Scientist: The target is a PqqD family protein from Candidatus Methanodesulfokores washburnensis: MMRVKPKLREDHMQDALYIFDEETGYIFELNSTAALIWDMIKEGLSEEEIFKKLREIFGEDDSKIMSDLDNFIRKLLEYHLITKE

The starting binder is a nanobody: QVQLVESGGGLVQAGDSLRVSCAGSGFTGRVLRMGWFRQAPGKEREFVASILITGIIIYADSVRGRFTISRDNAESMMYLQMNSLKPEDTAVYYCAAQVSTGGRDLLGGGEIYWGQGTQVTVSS

The predicted pose of the binder on its target:
């Protein structure tokens, strides 16, 4: 179960989502695909459910979608923007 | 090459005001935020204030209401006006910029650049 860190500020500008961590003072830029994944995490979707949604939307190779999703989730964990059970 | 140069630090009395400045140059991409951090002796560097690419300004709780961050884009300058200074504000103050790397990654914090710091000392 993935959960977003509390006290994050979200702002949209142009085609990007900006997440500012009020605790650390750091900002992160998410492109439109990343913002979509972020919203699904906030809605409580599992990684498997997110993968299925991305496959429906993009229709790309399963291994590529899985790799990109895994890498993104790993970076979110590394930056402490989410937690995972 | 990105360069950040702080100035304006000094020794002041508790209750005094002081303004520190940061001159920035050589930015190679979009500046996601510029801001101030500080580090007291024996402590970890801590966030003080930032101006985000969206124009939003954020302060740490410990300085809100006393410090004001601003910028002058025409002169590539950022300022931190520090009022009602306390001995606890004694620290080296660092200017910091997060600059976009032209994001191939889904998540980008960019590269973080730091100035050399300017000492602010507040005596009781």
């Amino acid at each position: 179960m993935m959960r977003v860190k509390p006290k994050l500020r979200e702002d949209h500008m142009q085609d990007a989502l900006y997440i500012f961590d009020e605790e650390t003072g750091y900002i992160f830029e998410l492109n439109s695909t990343a913002a979509l994944i972020w919203d699904m995490i906030k809605e409580g979707l599992s990684e498997e459910e997110i993968f299925k949604k991305l496959r429906e939307i993009f229709g790309e190779d399963d291994s590529k979608i899985m790799s990109d999703l895994d890498n993104f989730i790993r970076k979110l964990l590394e930056y402490h923007l989410i937690t995972k059970e | 090459q990105v360069q950040l140069v702080e100035s304006g630090g000094g020794l002041v009395q508790a209750g005094d005001s002081l303004r520190v400045s940061c001159a920035g140059s050589g930015f190679t991409g979009r500046v996601l935020r510029m801001g101030w951090f500080r580090q007291a002796p024996g402590k970890e560097r801590e966030f003080v204030a930032s101006i985000l690419i969206t124009g939003i300004i954020i302060y740490a709780d410990s300085v809100r209401g006393r410090f004001t961050i601003s910028r002058d884009n025409a002169e590539s300058m950022m300022y931190l006006q520090m009022n009602s200074l306390k001995p606890e504000d004694t620290a080296v103050y660092y200017c910091a910029a997060q600059v976009s790397t032209g994001g191939r990654d889904l998540l980008g914090g960019g590269e973080i650049y730091w100035g050399q710091g300017t000492q602010v000392t507040v005596s009781s």

How does it sit on the target?

Colleague: All structures and binding outcomes here are computed predictions, not measurements. Numbering is sequential along each chain, not by an antibody scheme.

The binder's CDR2 lies across target strands carrying Asp11, Met13, Tyr18 and Phe20, while Arg30 in CDR1 forms a salt bridge with target Glu29. In CDR3, Gln98 and Gly108 hydrogen-bond to the target backbone at Ile27 and Glu29, and Leu106 and Leu107 rest against the target's helices around Phe72. This design is our first reference.

Scientist: What happens with Arg30Tyr, Leu32Ser and Arg33Leu in CDR1, plus Ile53Val in CDR2?

Colleague: The modelled interaction gets much weaker, and no reliable pose emerges. Tyrosine cannot keep the salt bridge to target Glu29, and shorter side chains replace those touching target Ile27, Met13 and Tyr18. Any of the mutations could be responsible.

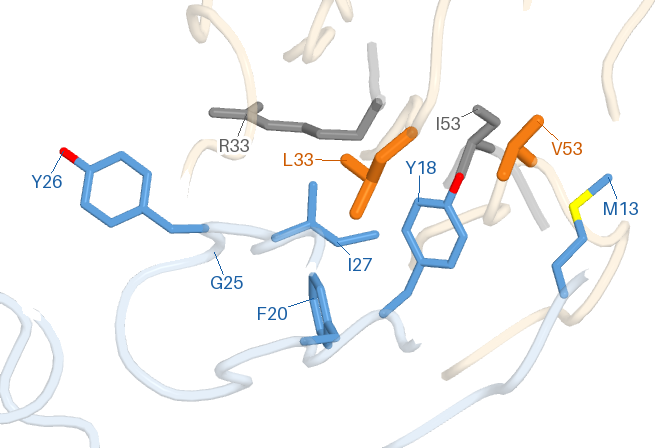
Arg33Leu and Ile53Val near target Met13, Tyr18 and Ile27, with old side chains gray, new ones orange and target residues blue. Dashes in these pictures mark polar contacts in a single prediction; the text counts only contacts that most of the models share.

Scientist: And Thr54Leu and Ile56Arg in CDR2, with Leu106Phe and Leu107His in CDR3?

Colleague: That candidate is expected to hurt badly, and its placement is uncertain. It puts arginine near target Arg9, and polar histidine where leucine nestles among target Phe28, Leu30 and Phe72. Both are plausible liabilities, but neither is isolated.

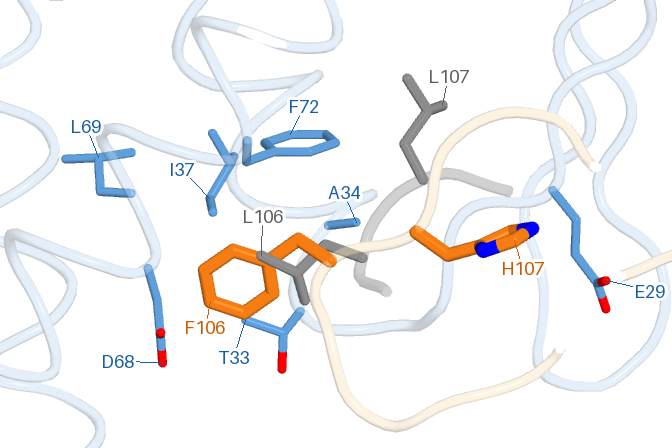
Leu106Phe and Leu107His beside target Thr33, Ala34 and Phe72.

Scientist: What about Ile112Gln, late in CDR3?

Colleague: It is expected to help, and becomes the reference. Glutamine leans on target Tyr26 as isoleucine does, and its polar tip may suit this spot better. Binder Ile58 gains contact with target Arg9 and Glu22, and binder Gln98 with target Ile27, although framework Phe37 leaves Tyr26.

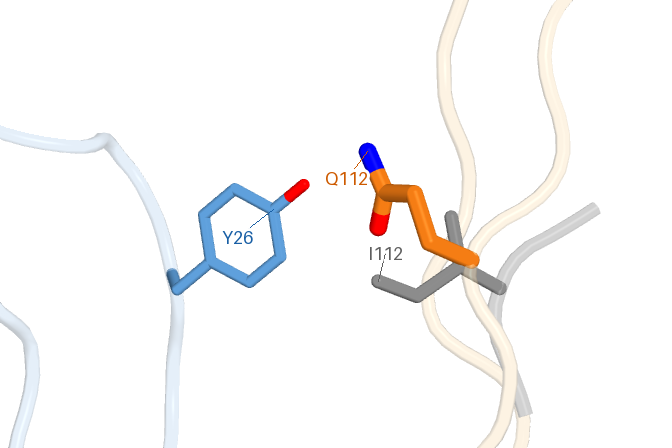
Ile112Gln beside target Tyr26.

Scientist: How does Thr54Leu fare alone?

Colleague: The modelled interaction weakens sharply, leaving no dependable pose. In the reference, threonine hydrogen-bonds to target Asp11 and fits against Met13 and Tyr18. Leucine lacks the hydroxyl and is bulkier, so it probably loses the bond and crowds the site.

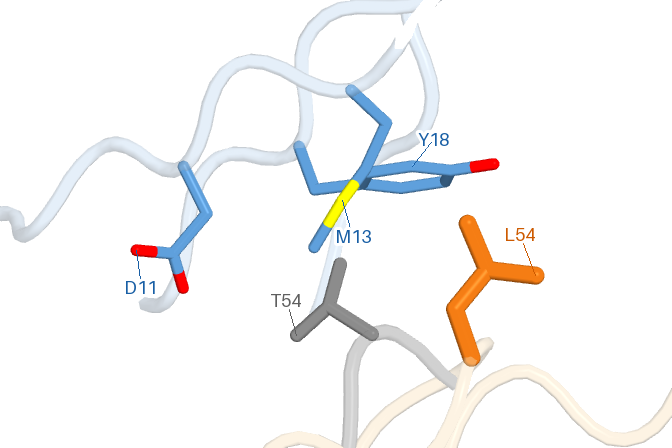
Thr54Leu among target Asp11, Met13 and Tyr18.

Scientist: And Gln98Met in CDR3?

Colleague: It is expected to hurt a great deal. Methionine still touches target Tyr26 and Ile27, but the hydrogen bond to the Ile27 backbone disappears, and binder Gln112 loses Tyr26. Nonpolar contact apparently cannot replace that polar anchor.

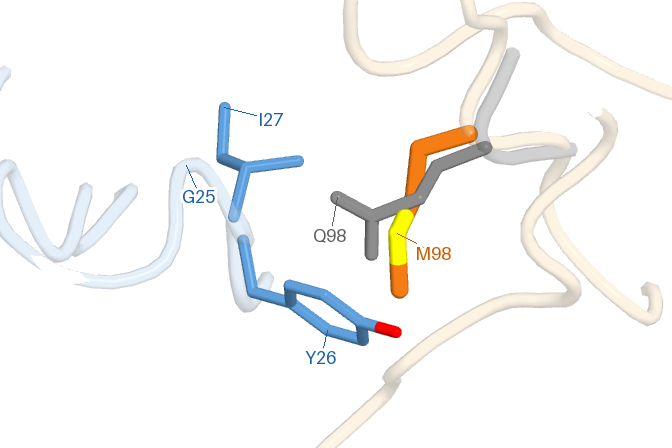
Gln98Met alongside target Gly25, Tyr26 and Ile27.

Scientist: What of Arg30Trp, Thr54Ser, Leu107Pro and Gln112Met, spread across the three loops?

Colleague: Together they make the modelled interaction far weaker, with no convincing pose. Tryptophan removes the charge facing target Glu29, while proline constrains the backbone and offers less surface to target Phe28 and Phe72. The individual costs cannot be separated.

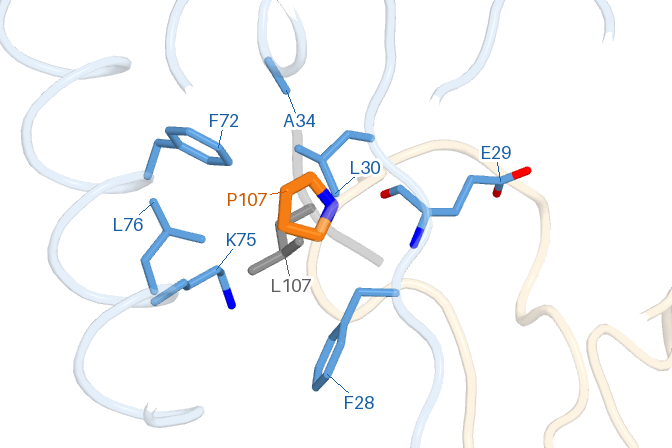
Leu107Pro, overlaid on the earlier design's pose, near target Phe28, Leu30 and Phe72.

Scientist: What does Leu32Val do in CDR1?

Colleague: It is expected to hurt severely, and the binder cannot be placed reliably. Leucine only grazes target Tyr18, Ile27 and Glu29, so the contacts don't explain this. Perhaps it supports the loop's shape in a way that shorter, beta-branched valine cannot.

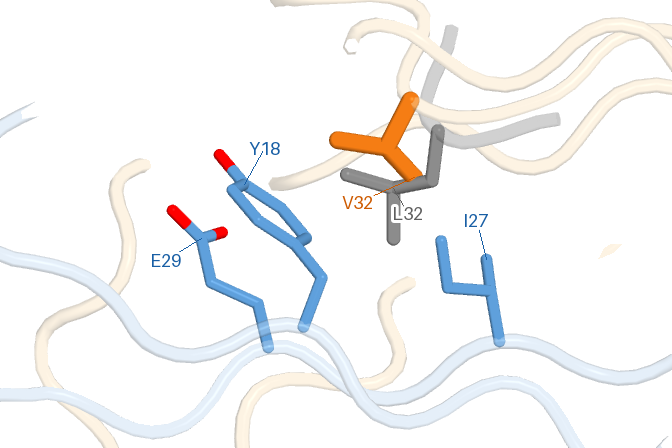
Leu32Val near target Tyr18, Ile27 and Glu29.

Scientist: And Leu107Ile in CDR3?

Colleague: The modelled interaction gets stronger, so this becomes the reference. Isoleucine keeps target Phe28, Leu30, Phe72, Lys75 and Tyr79 while giving up Leu76 and Leu81. Its shape may fit this largely hydrophobic patch between strand and helix better, despite touching less of it.

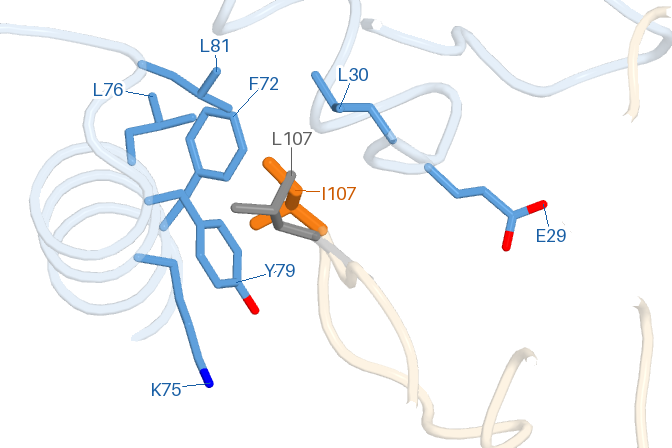
Leu107Ile among target Leu30, Phe72, Lys75 and Tyr79.

Scientist: Next door, what about Leu106Phe alone?

Colleague: It is expected to help and is carried forward. Phenylalanine keeps the backbone hydrogen bond to target Asn31 and the contacts with Thr33, Ala34, Asp68 and Phe72, and also reaches Ile37. The ring probably fills the space between the helices better. Binder Asp105 gains a backbone hydrogen bond to Asn31 too. So a mutation from a losing combination can still be useful.

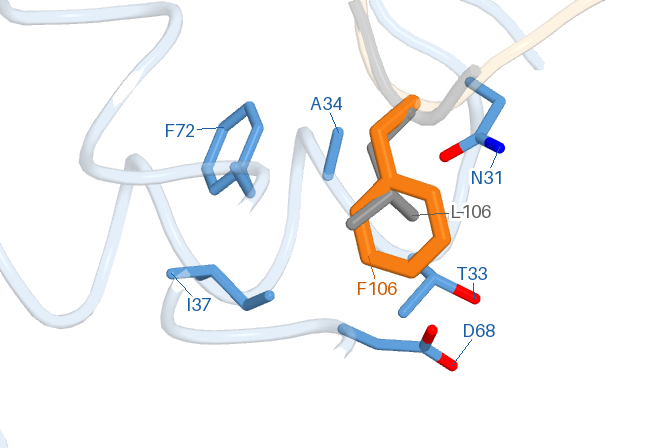
Leu106Phe among target Asn31, Ala34, Ile37 and Phe72.

Scientist: How does Gln98Glu fare?

Colleague: The modelled interaction becomes much weaker, without a trustworthy pose. Glutamine's amide can donate a hydrogen bond to the target Ile27 backbone. Glutamate is similar in shape but charged and normally only an acceptor, which may be costly in this version of the loop.

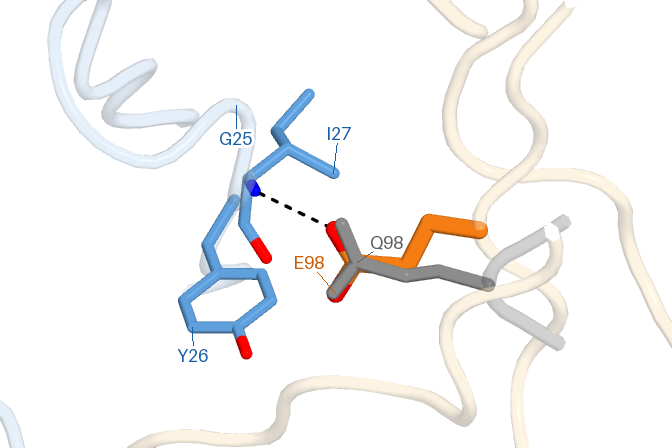
Gln98Glu alongside target Gly25, Tyr26 and Ile27.

Scientist: And Ile53His in CDR2?

Colleague: That is expected to hurt. Isoleucine touches target Met13 and Tyr18, whereas histidine keeps only Tyr18, and neighbouring binder Thr54 loses packing as well. A new hydrogen bond from binder Arg30 to Tyr18 does not appear to compensate, suggesting an aliphatic side chain fits better here.

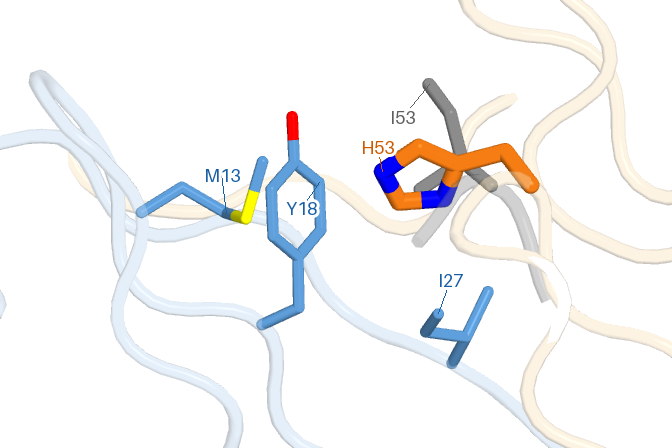
Ile53His near target Met13, Tyr18 and Ile27.

Scientist: What about Ile58Trp, further along CDR2?

Colleague: The modelled interaction gets weaker. Tryptophan retains target Arg9 and Phe20 but loses Glu22, while binder Ile53 and Ile56 lose target Met13 and Asp11, respectively. The large ring may be nudging the loop out of place.

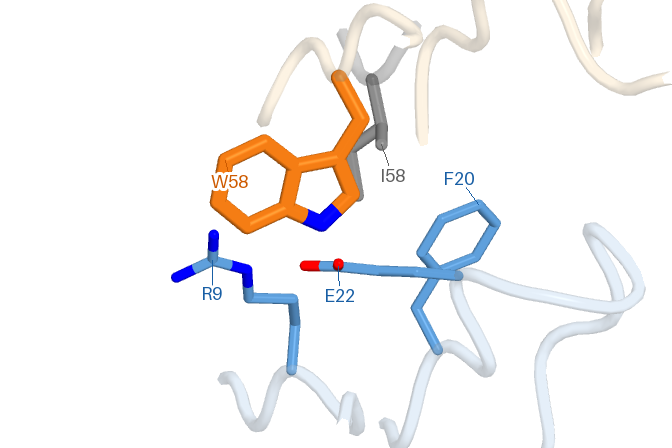
Ile58Trp beside target Arg9, Phe20 and Glu22.

Scientist: And Asp105Thr in CDR3?

Colleague: It is expected to make little difference, so aspartate stays. Either residue hydrogen-bonds to target Asn31 through its own backbone, which probably explains why the swap matters so little.

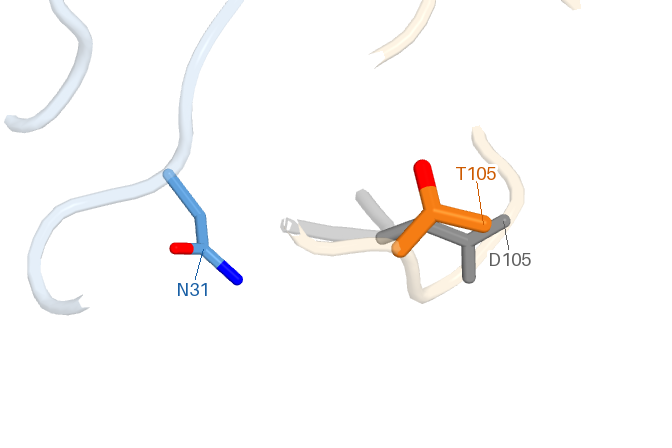
Asp105Thr beside target Asn31.

Scientist: What does Ile56Leu do in CDR2?

Colleague: The modelled interaction is about unchanged, and the reference stands. Isoleucine rests on target Arg9 and Asp11, while leucine merely brushes them. Close packing here seems to contribute little.

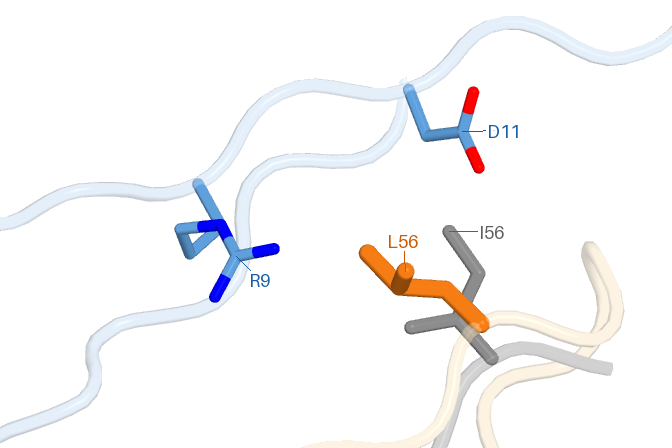
Ile56Leu near target Arg9 and Asp11.

Scientist: How does Gln98Met fare on the current reference?

Colleague: Again it is expected to hurt greatly. Methionine lies against target Tyr26 and Ile27 without the backbone hydrogen bond, and binder Asp105, Phe106 and Gln112 lose contacts too. That bond may help position much of CDR3.

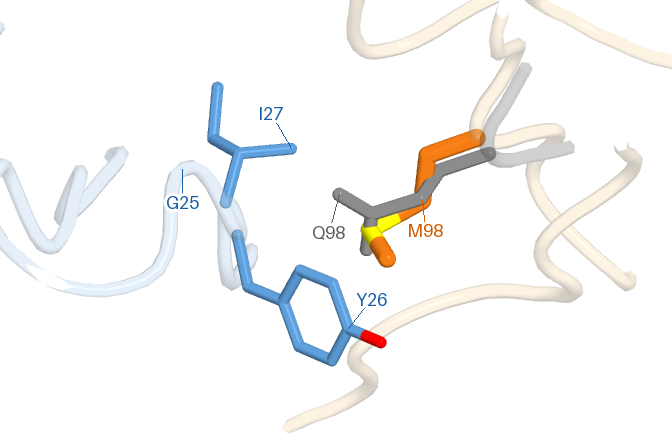
Gln98Met with target Gly25, Tyr26 and Ile27.

Scientist: What about Ile56Leu in CDR2 with Gln98Glu, Arg104Tyr and Gly109Val in CDR3?

Colleague: The modelled interaction gets stronger, and all four enter the reference. Arg104 hardly reaches target Asn31, whereas tyrosine lies along Glu29, Leu30 and Asn31. Valine replaces a glancing glycine and meets target Tyr26, Phe28 and Tyr79. Leu56 keeps target Asp11, though binder Phe106 loses Ile37.

Glu98, so damaging alone, here hydrogen-bonds to the target Ile27 backbone, so its effect evidently depends on its surroundings. The new packing at 104 and 109 plausibly drives the gain, but no candidate isolates either.

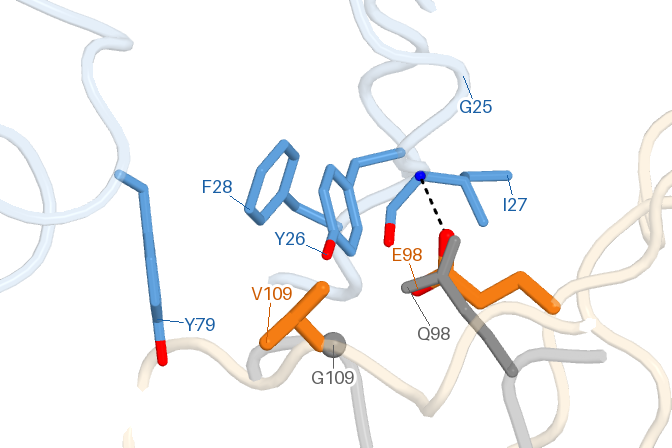
Gln98Glu and Gly109Val near target Tyr26, Ile27, Phe28 and Tyr79.

Scientist: And Gly110Ala in CDR3?

Colleague: It is expected to hurt substantially. Glycine only skims target Tyr26 and Ile27, and alanine gains a backbone hydrogen bond with Ile27. However, binder Arg33 loses its hydrogen bond and packing with target Gly25, and binder Glu98 loses Tyr26. Even a methyl group may shift the loop at its neighbours' expense.

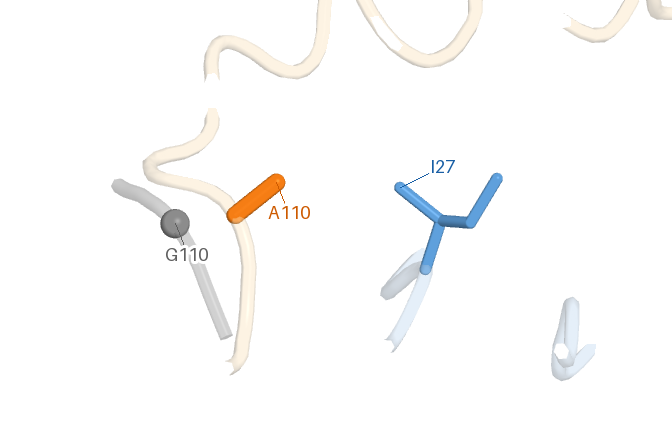
Gly110Ala beside target Ile27.

Scientist: What happens with Leu32Val, Ile58Leu, Phe106Leu and Val109Pro, across all three loops?

Colleague: The modelled interaction is far weaker, and no clear pose results. Leu32, now against target Ile27 and Glu29, takes a mutation already costly alone. Position 106 loses its ring beside target Phe72, and proline may distort CDR3. The blame could be shared.

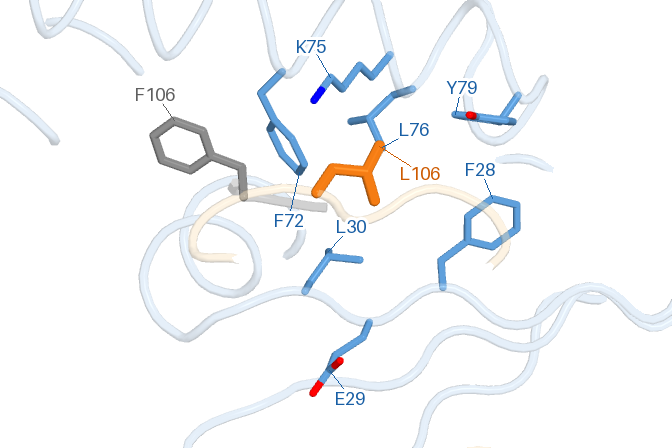
Phe106Leu with target Phe28, Leu30, Phe72 and Tyr79.

Scientist: And Leu32Ile in CDR1, Thr54Lys in CDR2, and Ser100Val and Phe106His in CDR3?

Colleague: These are expected to hurt heavily, with the binder's placement unresolved. Lysine removes the hydroxyl that bonds to target Asp11, histidine brings polarity beside target Ala34 and Phe72, and isoleucine adds beta branching at 32. Ser100 has only marginal contact with target Glu29. No single cause can be assigned.

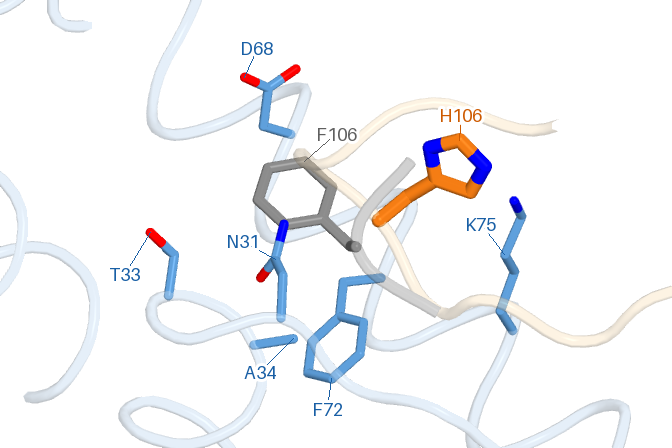
Phe106His among target Asn31, Ala34, Asp68 and Phe72.

Scientist: Which design comes out best overall?

Colleague: The one carrying Ile56Leu, Gln98Glu, Arg104Tyr, Leu106Phe, Leu107Ile, Gly109Val and Ile112Gln. Its modelled interaction is far stronger than the starting design's, and its interface is predicted with confidence. Its sequence is: QVQLVESGGGLVQAGDSLRVSCAGSGFTGRVLRMGWFRQAPGKEREFVASILITGLIIYADSVRGRFTISRDNAESMMYLQMNSLKPEDTAVYYCAAEVSTGGYDFIGVGEQYWGQGTQVTVSS

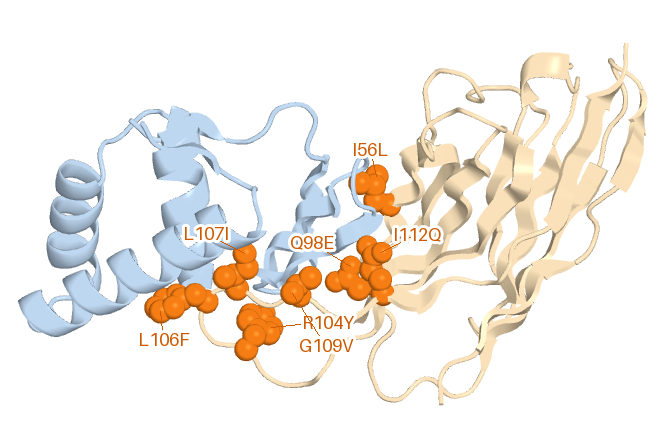
The final complex, with the target pale blue, the binder pale orange and side chains that differ from the start as orange spheres.

Scientist: So what does this target want from a binder?

Colleague: The predictions favor a hydrophobic CDR3 against the target surface around Phe28, Leu30, Phe72 and Tyr79. That means phenylalanine at 106 and isoleucine at 107, with Tyr104 and Val109 supported as part of a combination. Hydrogen bonds to the target backbone appear to align this loop, coming from the backbone of binder 106 and 108 and from polar side chains at 98 and 112. Glutamine suits 112 and 98, while glutamate at 98 is favored only with its accompanying mutations.

On the target's strands, they favor a small hydrogen-bonding threonine at binder 54 facing Asp11, isoleucines at 53 and 58, and leucine at 32. The best design also keeps Arg30 paired with target Glu29 and Arg33 bonded to target Gly25, though neither is changed alone. Binder positions 56 and 105 tolerate the modest swaps tried singly.

They disfavor methionine at 98, extra bulk at 54 or 58, histidine at 53, valine at 32 and even alanine in place of Gly110.